Interviewer: The target is an Spx/MgsR family RNA polymerase-binding regulatory protein from Gammaproteobacteria: MLLVYGISNCDTVAAARQWLQERGIAHEFHDLRKEHVDAHTIERWLEELGRERLINKSSATWRTLDRTQREQVDQGNPVPVILANPTLIRRPVLVGDDLLHSGFSKADYENLFPRT

The starting binder is a nanobody: EVQLLESGGGLVQAGDSLRLSCAASGRTSSPYAMGWFRQAPGKEREFVAAIRVPKGTTYYADSVKGRFTISRDNAKNTVYLQMNSLKPEDTAIYYCAANVAAILGGRYESDRGWYWGQGTQVTVSS

Predicted starting complex, target first:
Amino acid sequence: MLLVYGISNCDTVAAARQWLQERGIAHEFHDLRKEHVDAHTIERWLEELGRERLINKSSATWRTLDRTQREQVDQGNPVPVILANPTLIRRPVLVGDDLLHSGFSKADYENLFPRT
Amino acid sequence: EVQLLESGGGLVQAGDSLRLSCAASGRTSSPYAMGWFRQAPGKEREFVAAIRVPKGTTYYADSVKGRFTISRDNAKNTVYLQMNSLKPEDTAIYYCAANVAAILGGRYESDRGWYWGQGTQVTVSS
């Protein structure tokens, strides 16, 4: 089962889910604000995807962080800051049987889900 | 989108070495993995090697283990394939590839998530 983590009112998440639906790809949606994604899950995403891919420094949330929090994300352990600020996560995060992916573009999804 | 530029192919004798290189461009972030596939005339494209970008873990097809080494220059988004002890059966078009997903369990032999280069010819004469 494919899992899609995101925020229900996010335009990019909505676009990704529409793309999946149009191709008949079943998925479960998990809202990052409503469901507690635990520290172990965030640690795994960081290890597999890397800080640069997972953490969205272009977000409004990034701009609201103080200097100590930004330093913790860049140079220390980012997990507590991400847990407290889930909108830092570059959305959506796809979780499949053998697959992790962060973000959305139609080109990337075409390669992730080839029609043949 | 990802653009891939291969170089280093050519004609060599059995037992020789070659080093292929490939640079990835066309996006602001690194791919999650880079790798090489090859296709001999009349055969299907087959996996050769891959390297995970965040951690550098390497994966090899059984047919090339011990002879080929994949490596990466993190600063340049460039991957290399050092091919030693080349055999005539290594003759193929070698495709650089970049994967946009973290493929768990090392199952890089599938076509899932790869962008492909145009390929570079490697010919190994006996």

Where do they meet?

Designer: On target helices bearing E48, L49, R53, D108, N111 and L112, the strand from L99 to H101, and an acidic loop with D97 and D98. The nanobody's CDR3 loop pairs with the strand, while CDR1 lies near target R53. Numbering is sequential along each chain, not by an antibody scheme. All structures and binding effects here are computed, reflecting how a prediction model rates the interface, and none is measured. Each variant is compared with the template, the best design so far.

Interviewer: What happens with S29L and S30P in CDR1?

Designer: Binder S29 hydrogen-bonds to target R53, which S30 only grazes. The pair is a predicted gain and becomes the template. L29 lies against target E52, R53 and R90, while P30 contacts E52 and hydrogen-bonds to R53 through its backbone. Leucine probably suits the carbon stems of these charged side chains.

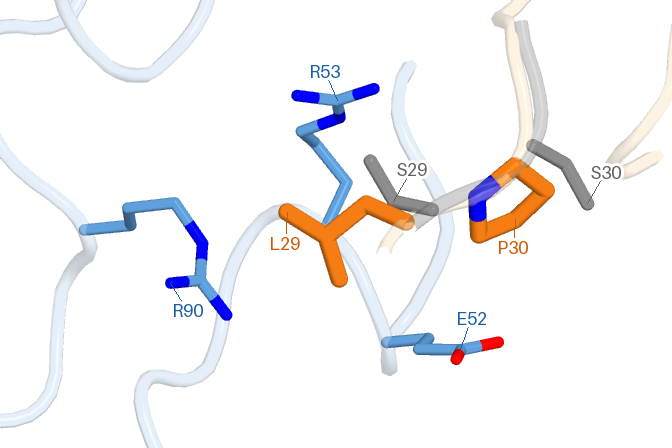
S29L and S30P near target E52, R53 and R90, with old side chains gray, new ones orange and target residues blue. These views use one predicted model apiece and draw its polar contacts as dashes; only those that persist from model to model count as bonds in the text.

Interviewer: And V100H with A101L in CDR3?

Designer: Binder V100 rests on target D108 and L112, with a backbone hydrogen bond to H101; A101 brushes the strand. This variant is a far poorer predicted binder. The histidine bonds to target R53 but loses the valine's contacts, while the leucine meets target H101 and L112. Two larger side chains may crowd the strand pairing.

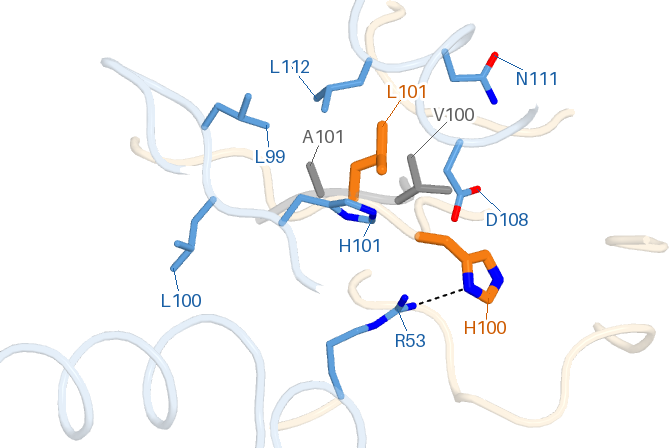
V100H and A101L near target R53, H101, D108 and L112.

Interviewer: What about I103N with L104I?

Designer: Binder I103 skims target D98 and L99; L104 contacts E48 and D98 and pairs backbones with D98. Predicted binding is about the same, so the template stays. I104 gives up most of those contacts, but N103 pairs with target L99 and binder R112 bonds to the D97 backbone, which may compensate.

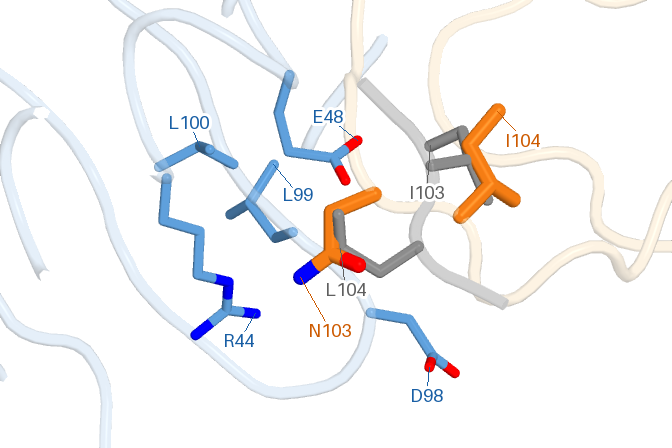
I103N and L104I near target E48, D98 and L99.

Interviewer: Suppose L29S restores the serine?

Designer: That removes the leucine lying across target E52, R53 and R90, and it is computed to be unfavorable. Serine hardly reaches E52 or R53. Since binder P30 is still present, this isolates a contribution from the leucine, probably through the surface it covers.

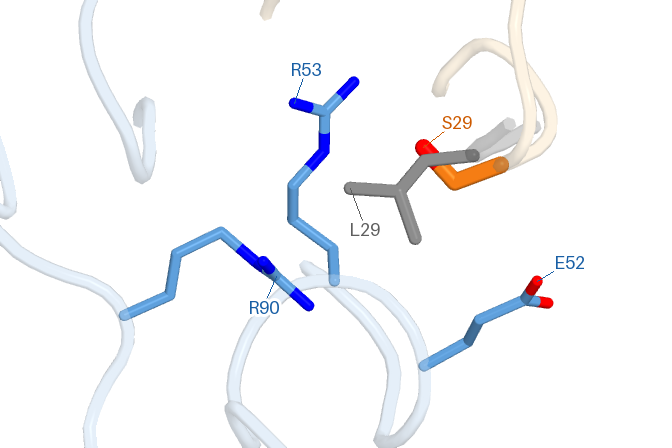
L29S near target E52, R53 and R90.

Interviewer: How does L29Y with V100L fare?

Designer: Binder L29 covers that same patch, and V100 sits on target D108 and L112. The variant comes out far behind in the prediction. Tyrosine keeps the leucine's partners, whereas the new leucine at 100 loses target L112 and swaps its backbone bond from H101 to R53. That shift points to position 100, though neither mutation is isolated.

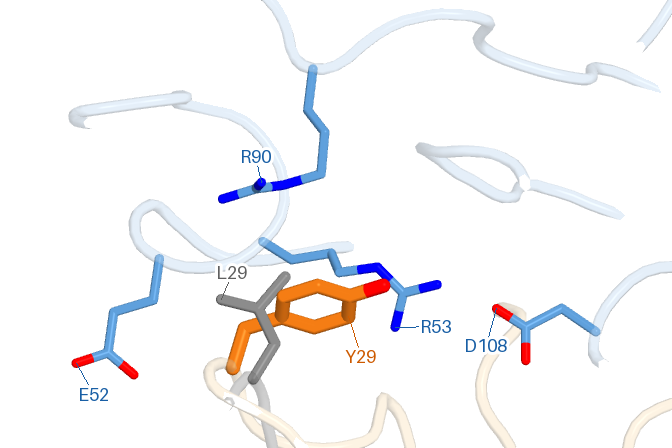
L29Y near target E52, R53, R90 and D108.

Interviewer: What does G113Y do in CDR3?

Designer: Binder G113 makes a backbone-to-backbone hydrogen bond with target N111. The mutation is predicted to weaken binding greatly. The model cannot place this variant reliably, so its contacts are unknown. There may be no room for a ring, or the loop may need backbone angles that glycine adopts easily.

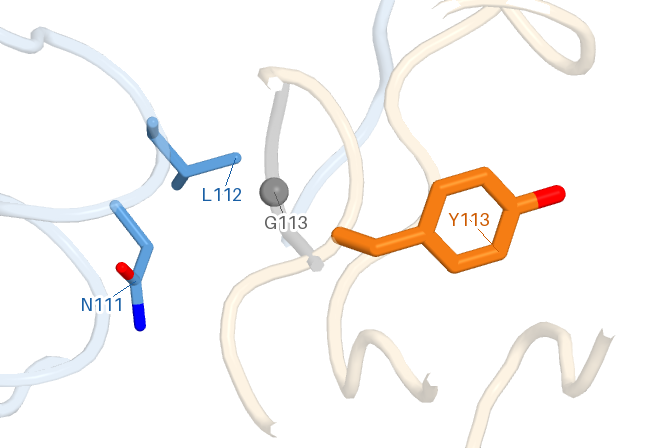
G113Y laid onto the template's pose, near target N111 and L112.

Interviewer: And Y115W, two residues along?

Designer: Binder Y115 hydrogen-bonds to target D108 and N111 and leans on N111. The prediction is essentially unchanged, and the template keeps tyrosine. Tryptophan loses the hydrogen bonds but lies against target A107 and N111, so a broad ring may be enough on this helix.

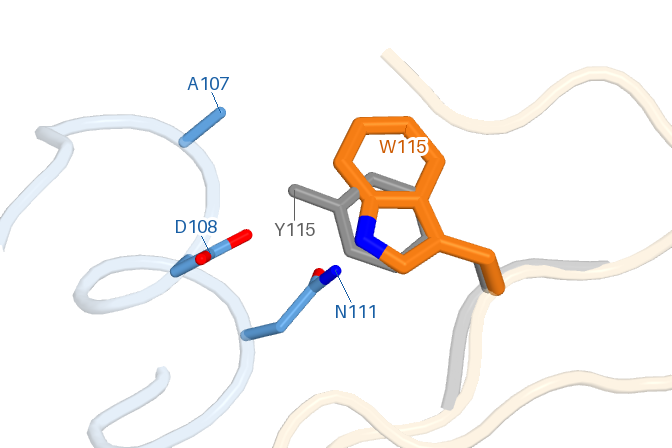
Y115W near target A107, D108 and N111.

Interviewer: What about L29F?

Designer: It replaces the leucine on target E52, R53 and R90, and comes out about level in the prediction. Phenylalanine covers the same three residues, although binder P30 loses its contacts. The patch seems to accept a ring without rewarding it, and leucine stays.

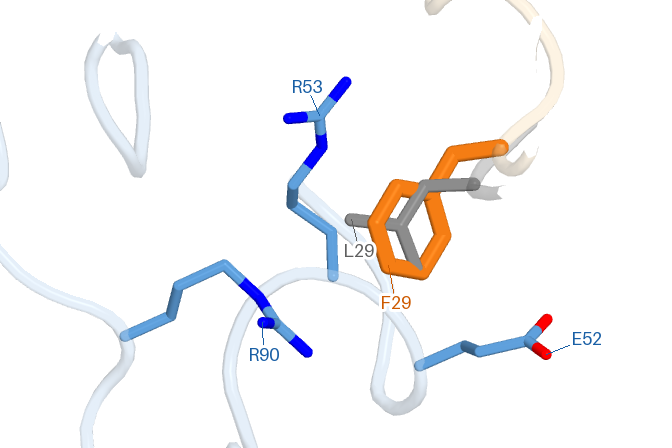
L29F near target E52, R53 and R90.

Interviewer: How about V100D with L104F?

Designer: Binder V100 contacts target D108 and L112, and L104 contacts E48 and D98. Together the mutations are a predicted loss. The aspartate forms a salt bridge with target R53 but sits near the equally negative D108. Phenylalanine lies on target D98 and L99, without the E48 contact or the backbone bond. Repulsion and lost contacts may outweigh the new bridge.

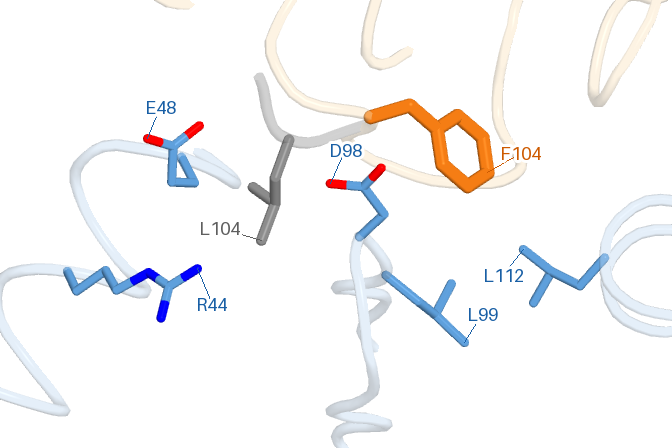
L104F near target E48, D98 and L99.

Interviewer: And L29I with G113A?

Designer: Binder L29 spans target E52, R53 and R90, while G113 pairs with N111. This variant is a poorer predicted binder. Isoleucine misses E52, alanine loses the backbone bond, and binder V100 and R112 both leave target L112. Even a methyl group at 113 may displace the loop, though the isoleucine could share responsibility.

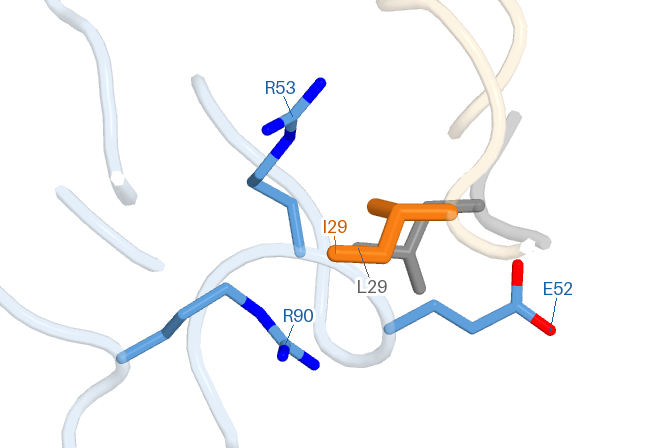
L29I near target E52, R53 and R90.

Interviewer: What comes of I103S with L104P?

Designer: Binder I103 makes little contact, while L104 touches target E48 and D98 and bonds to the D98 backbone. The pair is predicted to strengthen binding and becomes the template. S103 now bonds to that backbone, and P104 keeps both packing partners. Binder G105 and R107 add backbone bonds to target D98, and R107 forms a salt bridge with D97. Serine and proline may together shape a turn that fits the acidic loop.

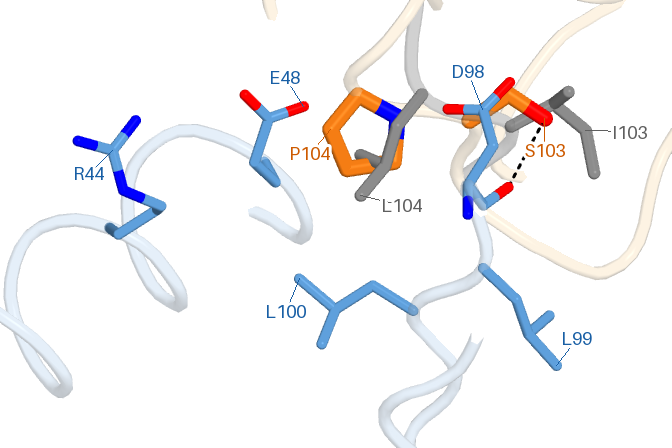
I103S and L104P near target E48, D98 and L99.

Interviewer: What about P54H in CDR2 with W114L in CDR3?

Designer: Binder P54 rests on target L49, and W114 only brushes N111. The result is a large predicted loss. Histidine bonds to the target E47 backbone and contacts E48, L49 and G50, while L114 remains marginal. However, binder S103 and P104 lose contacts with target D98. The histidine may shift the docking, or the tryptophan may have supported CDR3 internally.

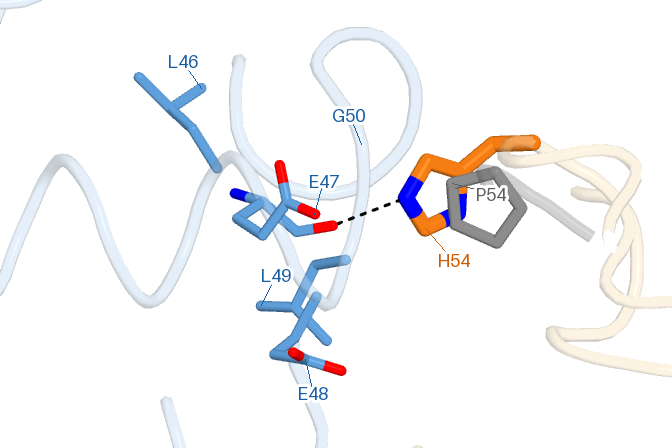
P54H near target E47, E48, L49 and G50.

Interviewer: And two leucines, S103L with P104L?

Designer: Binder S103 bonds to the target D98 backbone, and P104 sits on E48 and D98. The variant comes out behind in the prediction. L103 makes little contact, while L104 touches target E48 and D98 through L100. But binder G105 and R107 lose their bonds to the acidic loop, suggesting that the turn matters more than extra hydrophobic packing.

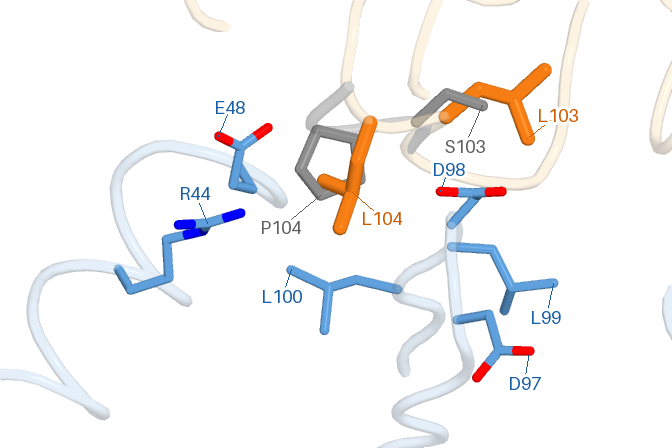
S103L and P104L near target E48, D97, D98, L99 and L100.

Interviewer: How do V100Q and A102Y fare together?

Designer: Binder V100 lies on target D108 and L112; A102 touches E48 and pairs backbones with L100. The combination is computed to be strongly unfavorable. Glutamine bonds to target R53 and tyrosine to E48, but position 100 loses L112, and the turn loses backbone bonds with target D98. Added bulk beside the strand probably pushes CDR3 out of place.

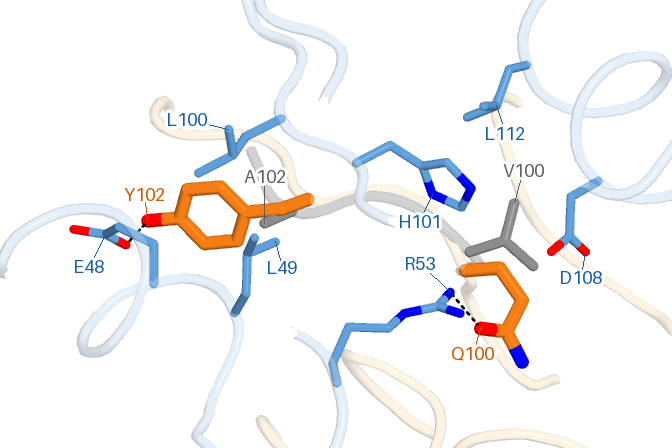
V100Q and A102Y near target E48, R53, L100, D108 and L112.

Interviewer: What about R27W in CDR1 with R112H in CDR3?

Designer: Binder R27 forms a salt bridge with target D108, though near the positive R53. Binder R112 bonds to the target D97 and D98 backbones and lies across L99 and L112. Replacing both is predicted to weaken binding. Tryptophan finds no lasting partner, and histidine only skims the surface. Both positive charges are largely gone, and histidine probably lacks arginine's reach.

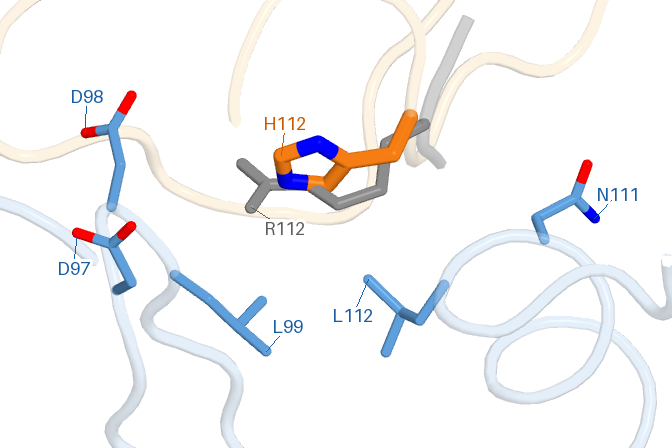
R112H near target D97, D98, L99 and L112.

Interviewer: And P31I in CDR1?

Designer: Binder P31 only grazes target R53. The mutation comes out ahead in the prediction and joins the template. Isoleucine has no consistent target contact, so the effect seems indirect. Binder P30 now rests on target R53, Y32 bonds to the L49 backbone, and G106 bonds to D98, while several contacts, including the binder R27 salt bridge, disappear. Removing one of two consecutive prolines may let CDR1 resettle.

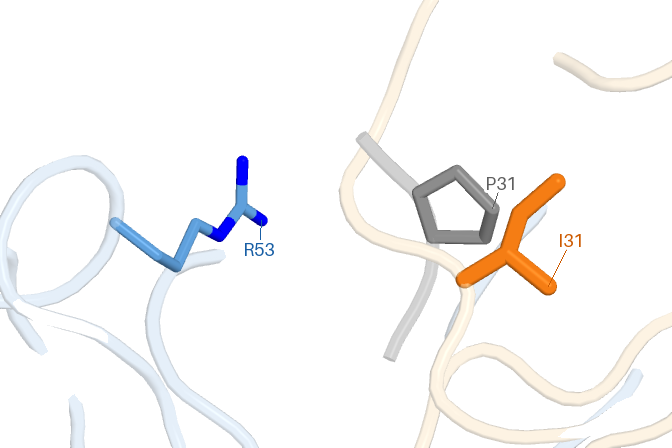
P31I near target R53.

Interviewer: What happens with A101P and P104R?

Designer: Binder A101 lightly touches target L99, L100 and L112, and P104 sits on E48 and D98. This is a much poorer predicted binder, with no dependable docking to inspect. Proline at 101 could distort the strand pairing, and arginine at 104 could loosen the turn, but the two cannot be separated.

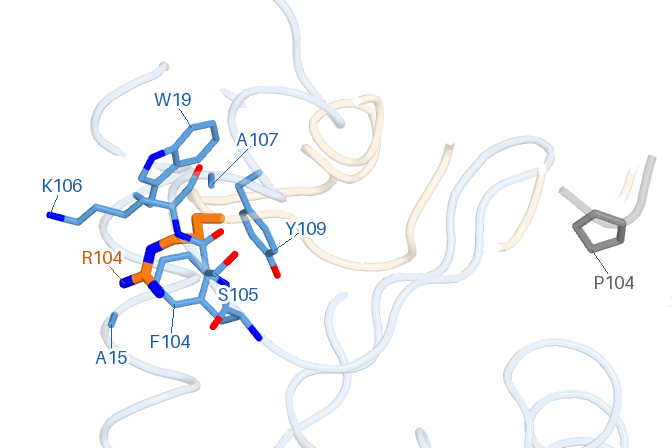
P104R laid onto the template's pose, with target A15, W19, F104, K106 and Y109 drawn.

Interviewer: And Y115M?

Designer: Binder Y115 lies on target A107 and N111 and hydrogen-bonds to D108. The mutation is computed to be unfavorable. Methionine keeps only the N111 contact. Since tryptophan holds level without those hydrogen bonds, the missing ring is the likelier cause.

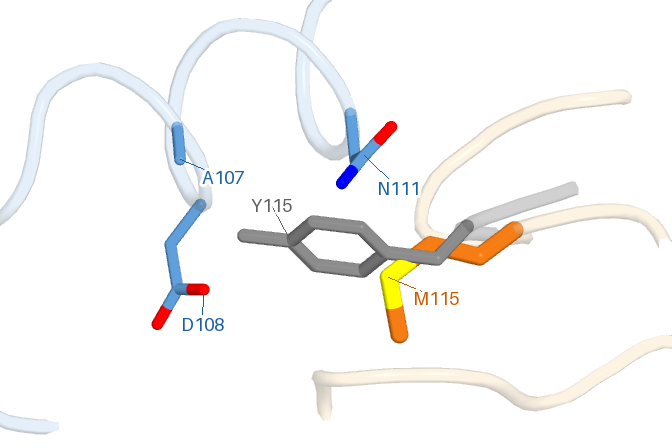
Y115M near target A107, D108 and N111.

Interviewer: Which design is best overall?

Designer: The template carrying S29L, S30P, P31I, I103S and L104P. It is a far better predicted binder than the start, with a confidently modelled interface: EVQLLESGGGLVQAGDSLRLSCAASGRTLPIYAMGWFRQAPGKEREFVAAIRVPKGTTYYADSVKGRFTISRDNAKNTVYLQMNSLKPEDTAIYYCAANVAASPGGRYESDRGWYWGQGTQVTVSS

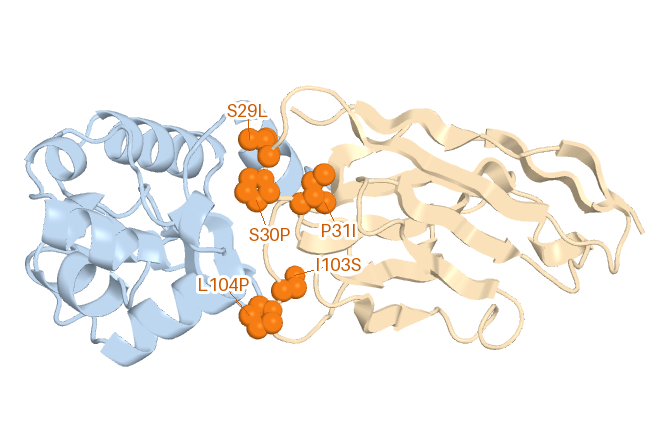
The whole final complex, with the target pale blue, the binder pale orange and side chains that differ from the start as orange spheres.

Interviewer: So what does this target want from a binder?

Designer: The predictions favor an interface carried mainly by CDR3. Compact binder residues V100, A101 and A102 sit along the target strand, with A102 pairing to its backbone. The S103 and P104 turn goes with a network of bonds to target D97 and D98, which also engage binder R107 and R112. Glycine at 113 pairs with target N111, and an aromatic ring at 115 covers A107 and N111.

In CDR1, they favor P30 and Y32 against target R53 and L49, and isoleucine over proline at 31. Leucine or phenylalanine at 29 does better than serine, although L29 is no longer a main contact in the final model.

They disfavor variants that replace V100, add bulk beside it, put a side chain at 113 or disturb the turn, though most of that evidence comes from paired mutations. New contacts tend not to pay when they cost the existing fit along the target's strand and acidic loop.